Nanobody designs against a bacterial metallo-beta-lactamase domain-containing protein

Target (possibly one domain of the protein): MEGHDLVIIDAGHTDTAVSTCLYVPSAGLLVGGDVVYNGIHVYLGETDLRTRRDWIETLDRIESLSPTAVVAGHKKPDNQDAPGIIAETRQYLRDFDELNRSTSTAHELYEAMLARHPDRANPGSLWEASNAVKKQP

Starting nanobody binder, numbered sequentially: EVQLVESGGGLVQAGGSLRLSCAASGSISSALAIGWYRQAPGKQRVVVASITSGGTTNYSNSVKGRFTISRDNAKNTVYLQMNSLKPEDTAVYYCWLISRSMKSYWGQGTQVTVSS

Structure prediction before any mutation:
Amino acid sequence: MEGHDLVIIDAGHTDTAVSTCLYVPSAGLLVGGDVVYNGIHVYLGETDLRTRRDWIETLDRIESLSPTAVVAGHKKPDNQDAPGIIAETRQYLRDFDELNRSTSTAHELYEAMLARHPDRANPGSLWEASNAVKKQP
Amino acid sequence: EVQLVESGGGLVQAGGSLRLSCAASGSISSALAIGWYRQAPGKQRVVVASITSGGTTNYSNSVKGRFTISRDNAKNTVYLQMNSLKPEDTAVYYCWLISRSMKSYWGQGTQVTVSS
Repeated sequence: MEGHDLVIIDAGHTDTAVSTCLYVPSAGLLVGGDVVYNGIHVYLGETDLRTRRDWIETLDRIESLSPTAVVAGHKKPDNQDAPGIIAETRQYLRDFDELNRSTSTAHELYEAMLARHPDRANPGSLWEASNAVKKQP
Repeated sequence: EVQLVESGGGLVQAGGSLRLSCAASGSISSALAIGWYRQAPGKQRVVVASITSGGTTNYSNSVKGRFTISRDNAKNTVYLQMNSLKPEDTAVYYCWLISRSMKSYWGQGTQVTVSS
């Protein structure tokens, strides 16, 4: 980071709070913080349809920078810092919106997301998110 | 760093009751949620119940109406009261906590065996 240009990207509301990314153009490095998840179930319990759409727009924007490495704030210890986690995070959000619409209960949403994303860790984040979202008006 | 220690498992006849306890090594008020998963022989670990820091309780469909989760913040302890136990409830029960930073912690597990 020393002596390199740094670009701060305001990511808005993502999982729990206002988030920022740090992009280092000279290294092709995106430090995604809470904006990207790497192999971990995404916590969506403090989100709604609008904030999830805004989150997807942010993911589209950072993907357009064509980073060569992406560091997630929430990551399986052995996973690579692959740029593909931007697209994986976006797809997770889309699946959550789809399955939330097509399921009636939190338990159904939880199980459907587990089936769609069987290799992600930390299923408790999904359990809490599923219960929180199904309680929204 | 949080450590979770379960107790209260054992052998019980169908229709009986058990109360599981989970003691945490730190304040549970800083957690997003704490609760229980279980794993039956040869099966995946599945959710049983959770309770949020704000006191909201959530149950899997298979235990709703039979199990009750509660907590004592002063003791940093969560309880699972299990009534009307069935052989299908036989499993290792794991205490589980998710922090607000999305870190997950697991206990060592306690065996519950429900005989017919």

All structures and binding calls here came from prediction, not measurement.

Design 1. The binder received p.Ala33Tyr in CDR1 and p.Asn58Asp in CDR2. Ala33 had rested against target Glu128, while Asn58 had contacted target Trp127 and Asn131 and hydrogen-bonded to Lys135. The pair was predicted to weaken binding greatly, so the starting design remained the reference. The variant could not be placed reliably. Tyrosine may have been too bulky beside Glu128, but the edits were not separated.

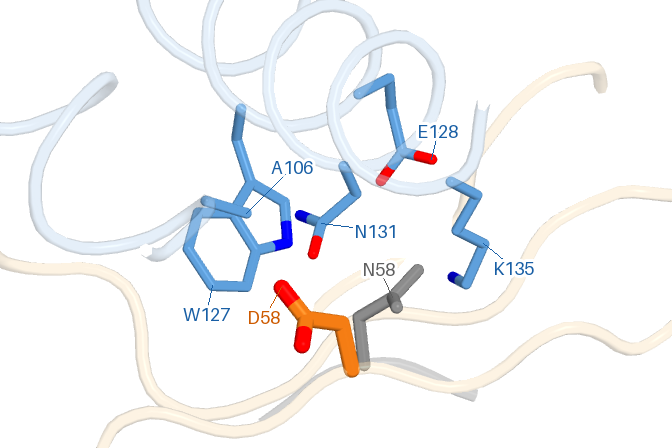
p.Asn58Asp overlaid on the earlier pose near target Trp127, Asn131 and Lys135, with the old side chain gray, the new one orange and target residues blue. These views use one predicted model apiece and draw its polar contacts as dashes; the discussion ignores those that don't recur across predictions.

Design 2. p.Asn58Tyr replaced the same Lys135 partner, and p.Ser104Lys replaced a CDR3 serine that had hydrogen-bonded to target Asn122. The variant seemed, in the model, to bind less strongly than the reference and was dropped. Its pose was uncertain. Either larger side chain could have disturbed a short polar contact.

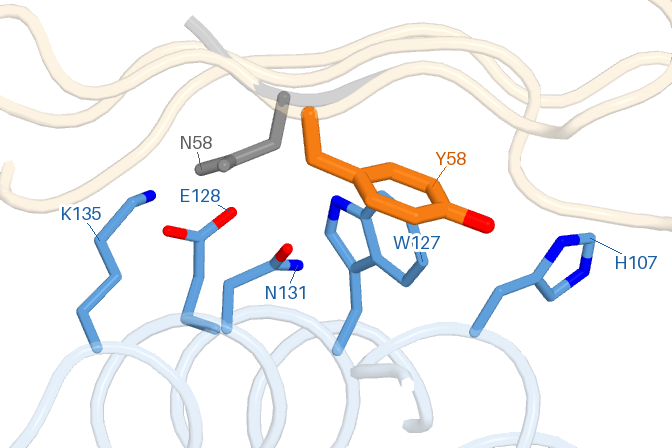
p.Asn58Tyr overlaid on the earlier pose near target Trp127, Asn131 and Lys135.

Design 3. p.Ile98Leu and p.Met102Lys both lay in CDR3. Ile98 had only grazed target Asn122 and Ser125. Met102 had lain against target Tyr43 and His74, its backbone hydrogen-bonded to Asn122. The computed call was far better, and this became the reference. Leu98 packed against Tyr43 and Glu128, while Lys102 kept the Tyr43 and Asn122 contacts but left His74. Binder Tyr37 lost its hydrogen bond to target Tyr110. Leucine, branching farther from the backbone, may have filled the space better, though neither edit was tested alone.

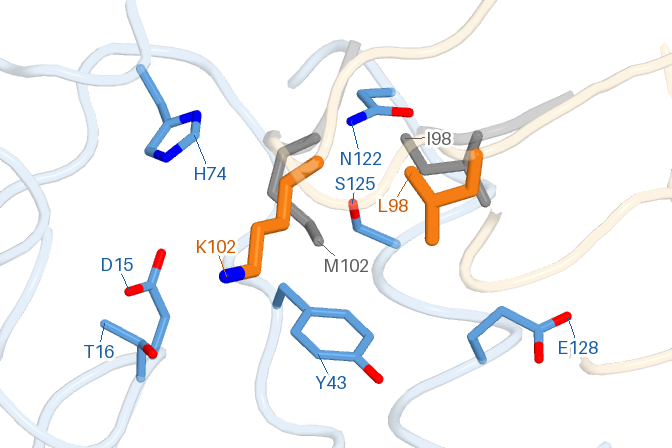
p.Ile98Leu and p.Met102Lys with target Tyr43, His74, Asn122, Ser125 and Glu128.

Design 4. p.Asn58Gln lengthened the amide beside target Trp127, Asn131 and Lys135, and p.Leu98Gln replaced the leucine against target Tyr43 and Glu128. These edits greatly weakened predicted binding and were discarded. No dependable pose emerged. A polar group in leucine's packing site was a plausible cause, as was the extra length at 58.

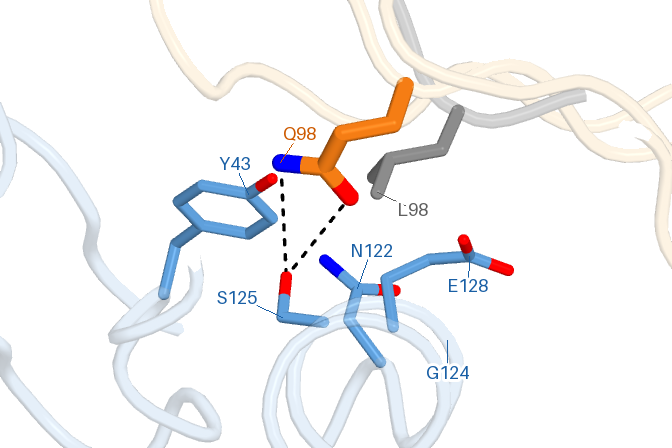
p.Leu98Gln with target Tyr43, Ser125 and Glu128.

Design 5. p.Asn58Asp was paired with p.Ser104Leu, changing the hydrogen-bond partners of target Lys135 and Asn122. The variant appeared in prediction to bind far less strongly, and the reference stood. Its placement was unresolved. Leucine could not replace the serine's hydrogen bond and may have crowded the site, but its share of the loss was unknown.

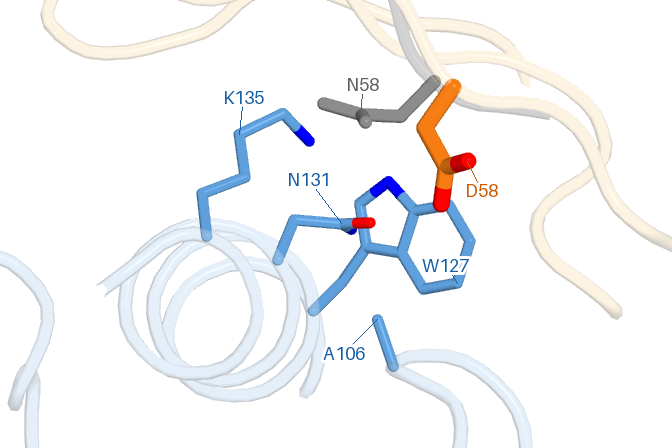
p.Asn58Asp overlaid on the earlier pose near target Trp127, Asn131 and Lys135.

Design 6. p.Arg100Lys changed a CDR3 residue that had only brushed target Glu46. The computed call was essentially no difference, and Arg100 stayed. Lys100 made no persistent target contact, suggesting that this position contributed little with either basic side chain.

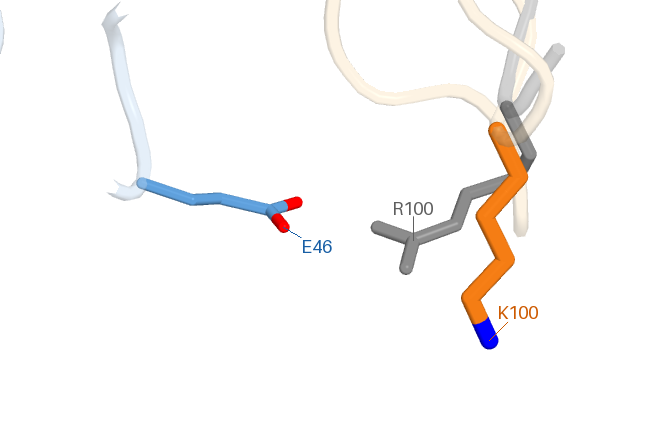
p.Arg100Lys with target Glu46.

Design 7. p.Thr56Trp replaced a CDR2 residue resting on target Lys135, and p.Lys102His replaced the lysine contacting target Tyr43 and Asn122. Together they weakened predicted binding and were not kept. Trp56 found no stable partner. His102 retained both contacts, reached target His74, and packed against and hydrogen-bonded to Asp15. Those additions may have been outweighed by losing the contact at 56 or the positive charge at 102.

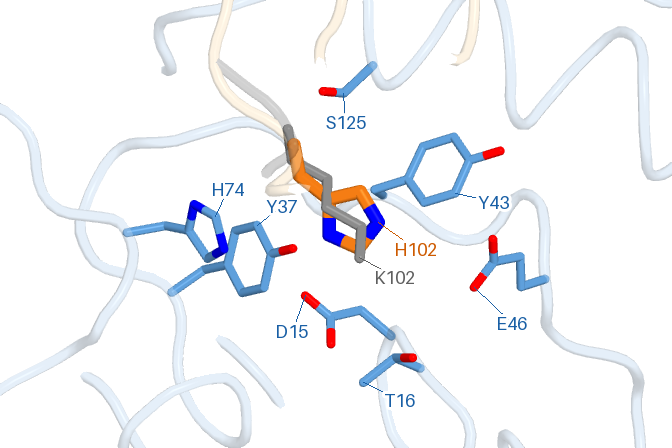
p.Lys102His with target Asp15, Tyr43 and His74.

Design 8. p.Ser50Leu removed a CDR2 hydroxyl that had hydrogen-bonded to target Trp127 and Glu128, and p.Leu98Asn replaced the leucine against Tyr43 and Glu128. The modelled variant bound far less strongly than the reference and was set aside. It adopted a different pose, with Leu50 against target Leu29 and Asn98 against target Leu22. Exchanging polar and nonpolar character at both positions probably spoiled the fit to the original site.

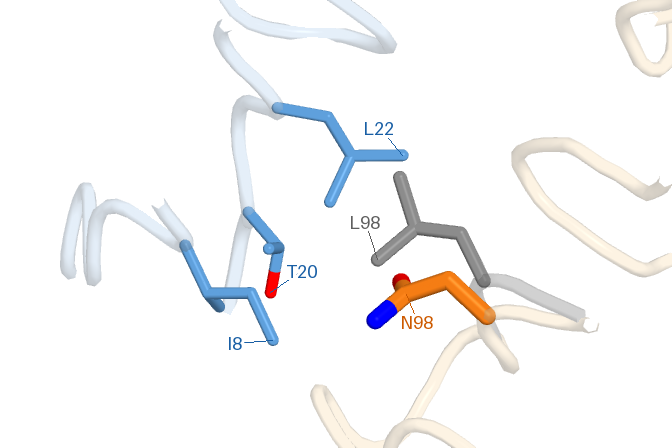
p.Leu98Asn near target Ile8, Thr20 and Leu22, with the old binder overlaid on the new pose.

Design 9. p.Ser50Pro and p.Leu98Asp altered the same two residues, both of which had contacted target Glu128. The computed call was far worse, and neither edit was kept. The model settled on no clear arrangement. Proline lacked the hydroxyl, and aspartate would have put a negative charge beside Glu128, so either could have been responsible.

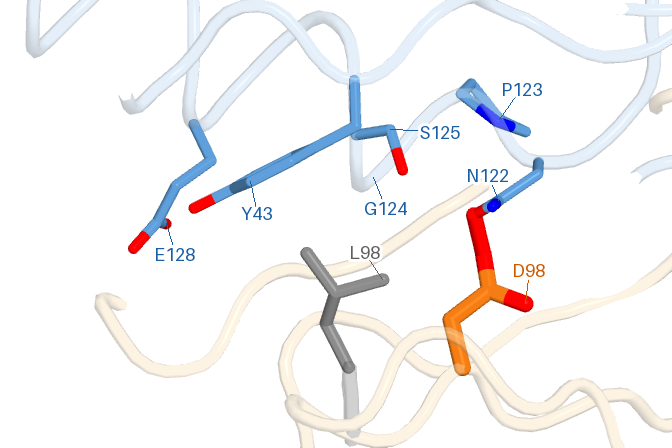
p.Leu98Asp with target Tyr43, Ser125 and Glu128.

Design 10. p.Lys103Glu reversed the charge of a CDR3 residue that had made no lasting target contact. The edit strengthened predicted binding, and this design became the reference. Glu103 hydrogen-bonded to His74 in a target loop. A carboxylate can accept a hydrogen bond from a histidine ring, which likely explained the gain.

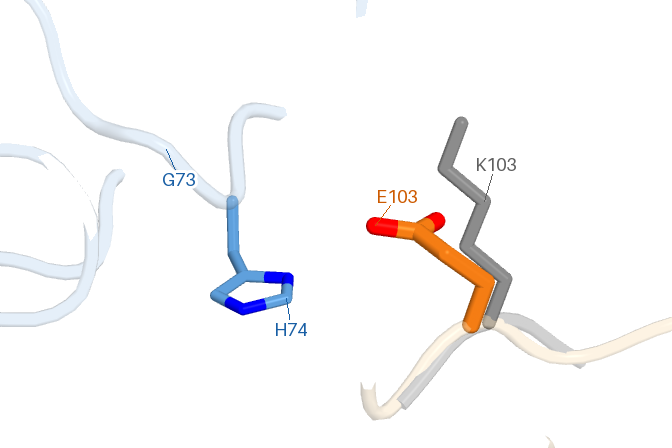
p.Lys103Glu with target Gly73 and His74.

Design 11. p.Leu98Ile restored the starting residue where leucine had contacted target Tyr43 and Glu128, and p.Ser104Arg replaced the serine bonded to target Asn122. Prediction suggested that the variant bound far less strongly, so the reference was unchanged. No trustworthy pose was found. Isoleucine had allowed a pose in the starting design, which cast some suspicion on the bulky arginine, although poorer packing at 98 could also have contributed.

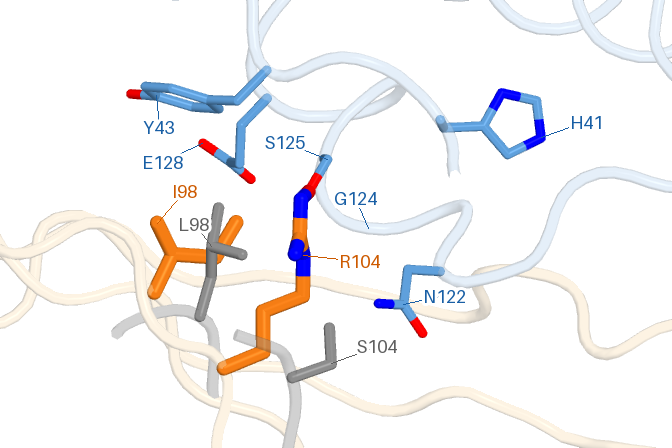
p.Leu98Ile and p.Ser104Arg with target Tyr43, Asn122, Ser125 and Glu128.

Design 12. p.Asn58Asp was made alone, at the residue contacting target Trp127, Asn131 and Lys135. The computed call was worse, and Asn58 stayed. Asp58 kept the packing and formed a salt bridge with Lys135. However, binder Asn61 lost its backbone hydrogen bond to target His107, and binder Lys102 lost its bonds to target Asn122 and the Asp15 backbone. The local charge pair apparently did not compensate for these losses elsewhere.

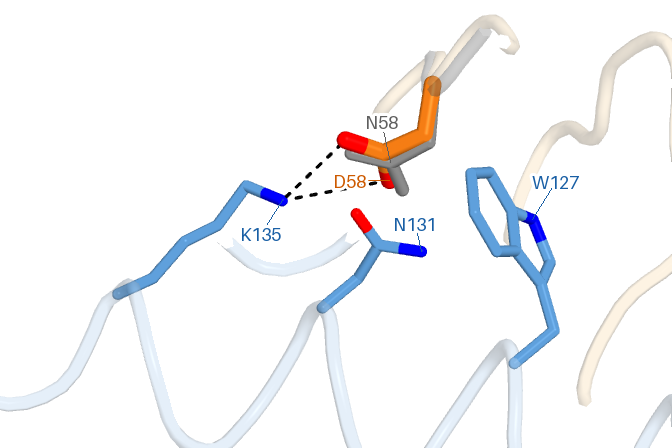
p.Asn58Asp with target Trp127, Asn131 and Lys135.

Design 13. p.Tyr59Phe changed a CDR2 residue in marginal contact with target Trp127, and p.Ser104Gly removed the side chain bonded to target Asn122. The pair strengthened predicted binding and was carried forward as the reference. Phe59 and Gly104 each only skimmed those residues, and binder Lys102 lost its bond to the target Asp15 backbone. Framework Tyr37 of the binder, however, regained its hydrogen bond to target Tyr110, packed against Pro123 and bonded to its backbone. Glycine may have let the framework settle closer, but its effect was not isolated.

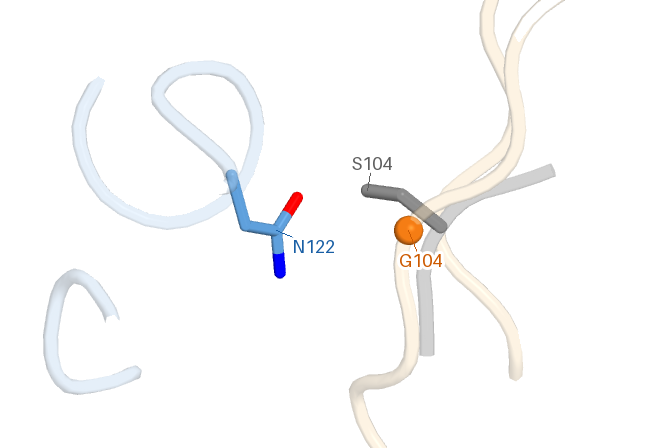
p.Ser104Gly with target Asn122.

Design 14. p.Ser50Gly removed the side chain hydrogen-bonded to target Trp127 and Glu128. The variant was predicted to bind far less strongly than the reference and was dropped. It had no well-defined pose. This single edit suggested that the serine hydroxyl anchored the binder to the target helix, consistent with the leucine and proline variants.

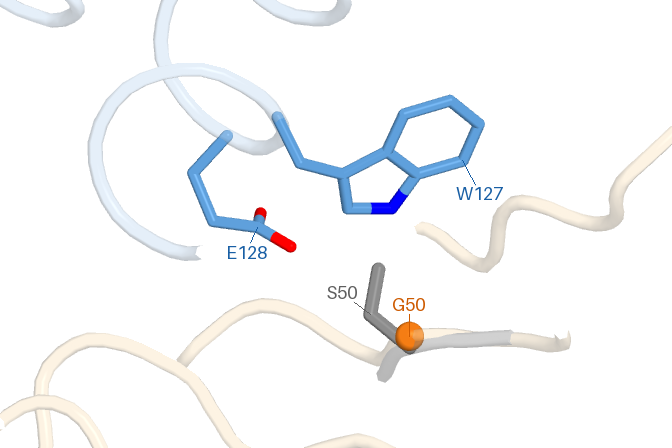
p.Ser50Gly overlaid on the earlier pose near target Trp127 and Glu128.

Design 15. p.Thr52Ile changed a CDR2 residue lightly touching target Glu128. The computed call was worse, and Thr52 stayed. Ile52 touched Glu128 just as lightly, so the contacts did not explain the loss.

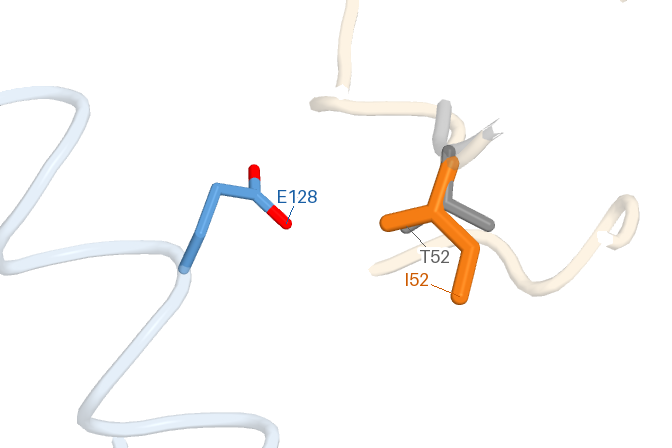
p.Thr52Ile with target Glu128.

Design 16. p.Leu98His replaced the leucine nestled against target Tyr43, Ser125 and Glu128. The edit greatly weakened predicted binding and was not kept. The pose shifted, and His98 lay against target Gly124, Trp127 and Glu128, hydrogen-bonding to the last. Binder Leu32 gained contacts with target Ser125 and Glu128, and binder Ser99 a backbone bond to Asn122, but binder Tyr37 lost its hold on target Tyr110 and Pro123. The polar ring probably fitted leucine's space poorly and displaced the binder.

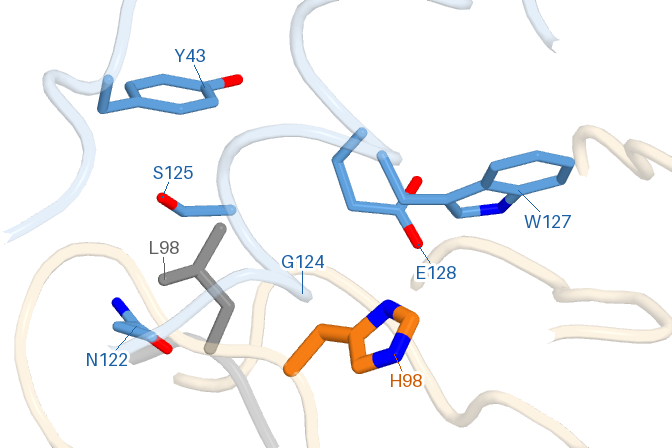
p.Leu98His with target Tyr43, Gly124, Trp127 and Glu128.

Design 13 was the best overall, carrying p.Tyr59Phe, p.Ile98Leu, p.Met102Lys, p.Lys103Glu and p.Ser104Gly. Its interface was modelled with confidence, and its predicted binding was far better than that of the starting design.

Final sequence: EVQLVESGGGLVQAGGSLRLSCAASGSISSALAIGWYRQAPGKQRVVVASITSGGTTNFSNSVKGRFTISRDNAKNTVYLQMNSLKPEDTAVYYCWLLSRSKEGYWGQGTQVTVSS

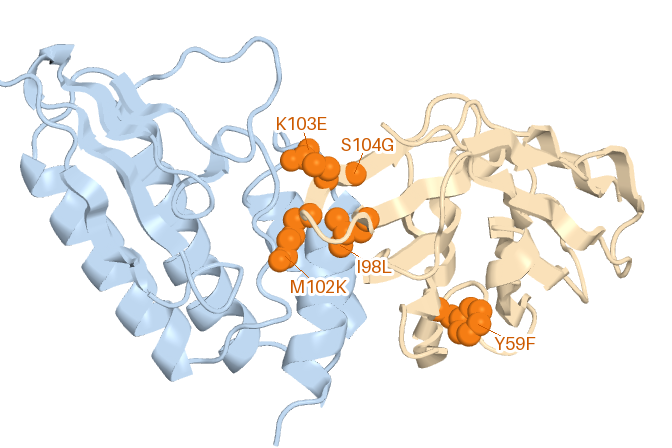
The final complex, with the target pale blue, the binder pale orange and side chains that differ from the start as orange spheres.

The predictions favored a binder that covered the target's helical residues from Pro123 to Lys135 while CDR3 reached the loop residues Tyr43, His74 and Asn122. On the binder, they favored a small hydroxyl at 50 for target Trp127 and Glu128, a neutral asparagine at 58 for Lys135, leucine at 98 against Tyr43 and Glu128, and a carboxylate at 103 for His74. Lys102, Gly104 and Phe59 belonged to the best combination, though each arrived with another edit. The binder's framework also carried the interface, with Tyr37 and Val47 at target Tyr110, Asn61 at His107 and Trp106 at Pro123. These were never varied, nor were binder Leu32 against target Tyr43 and Trp96 against Gly124, Trp127 and Glu128.

The predictions argued against removing the hydroxyl at binder position 50 and against isoleucine at 52, aspartate at 58 and polar residues at 98. Large side chains at 33, 56 and 104 also fared poorly, though only in paired edits. A new hydrogen bond or salt bridge was not favored when established contacts were lost elsewhere.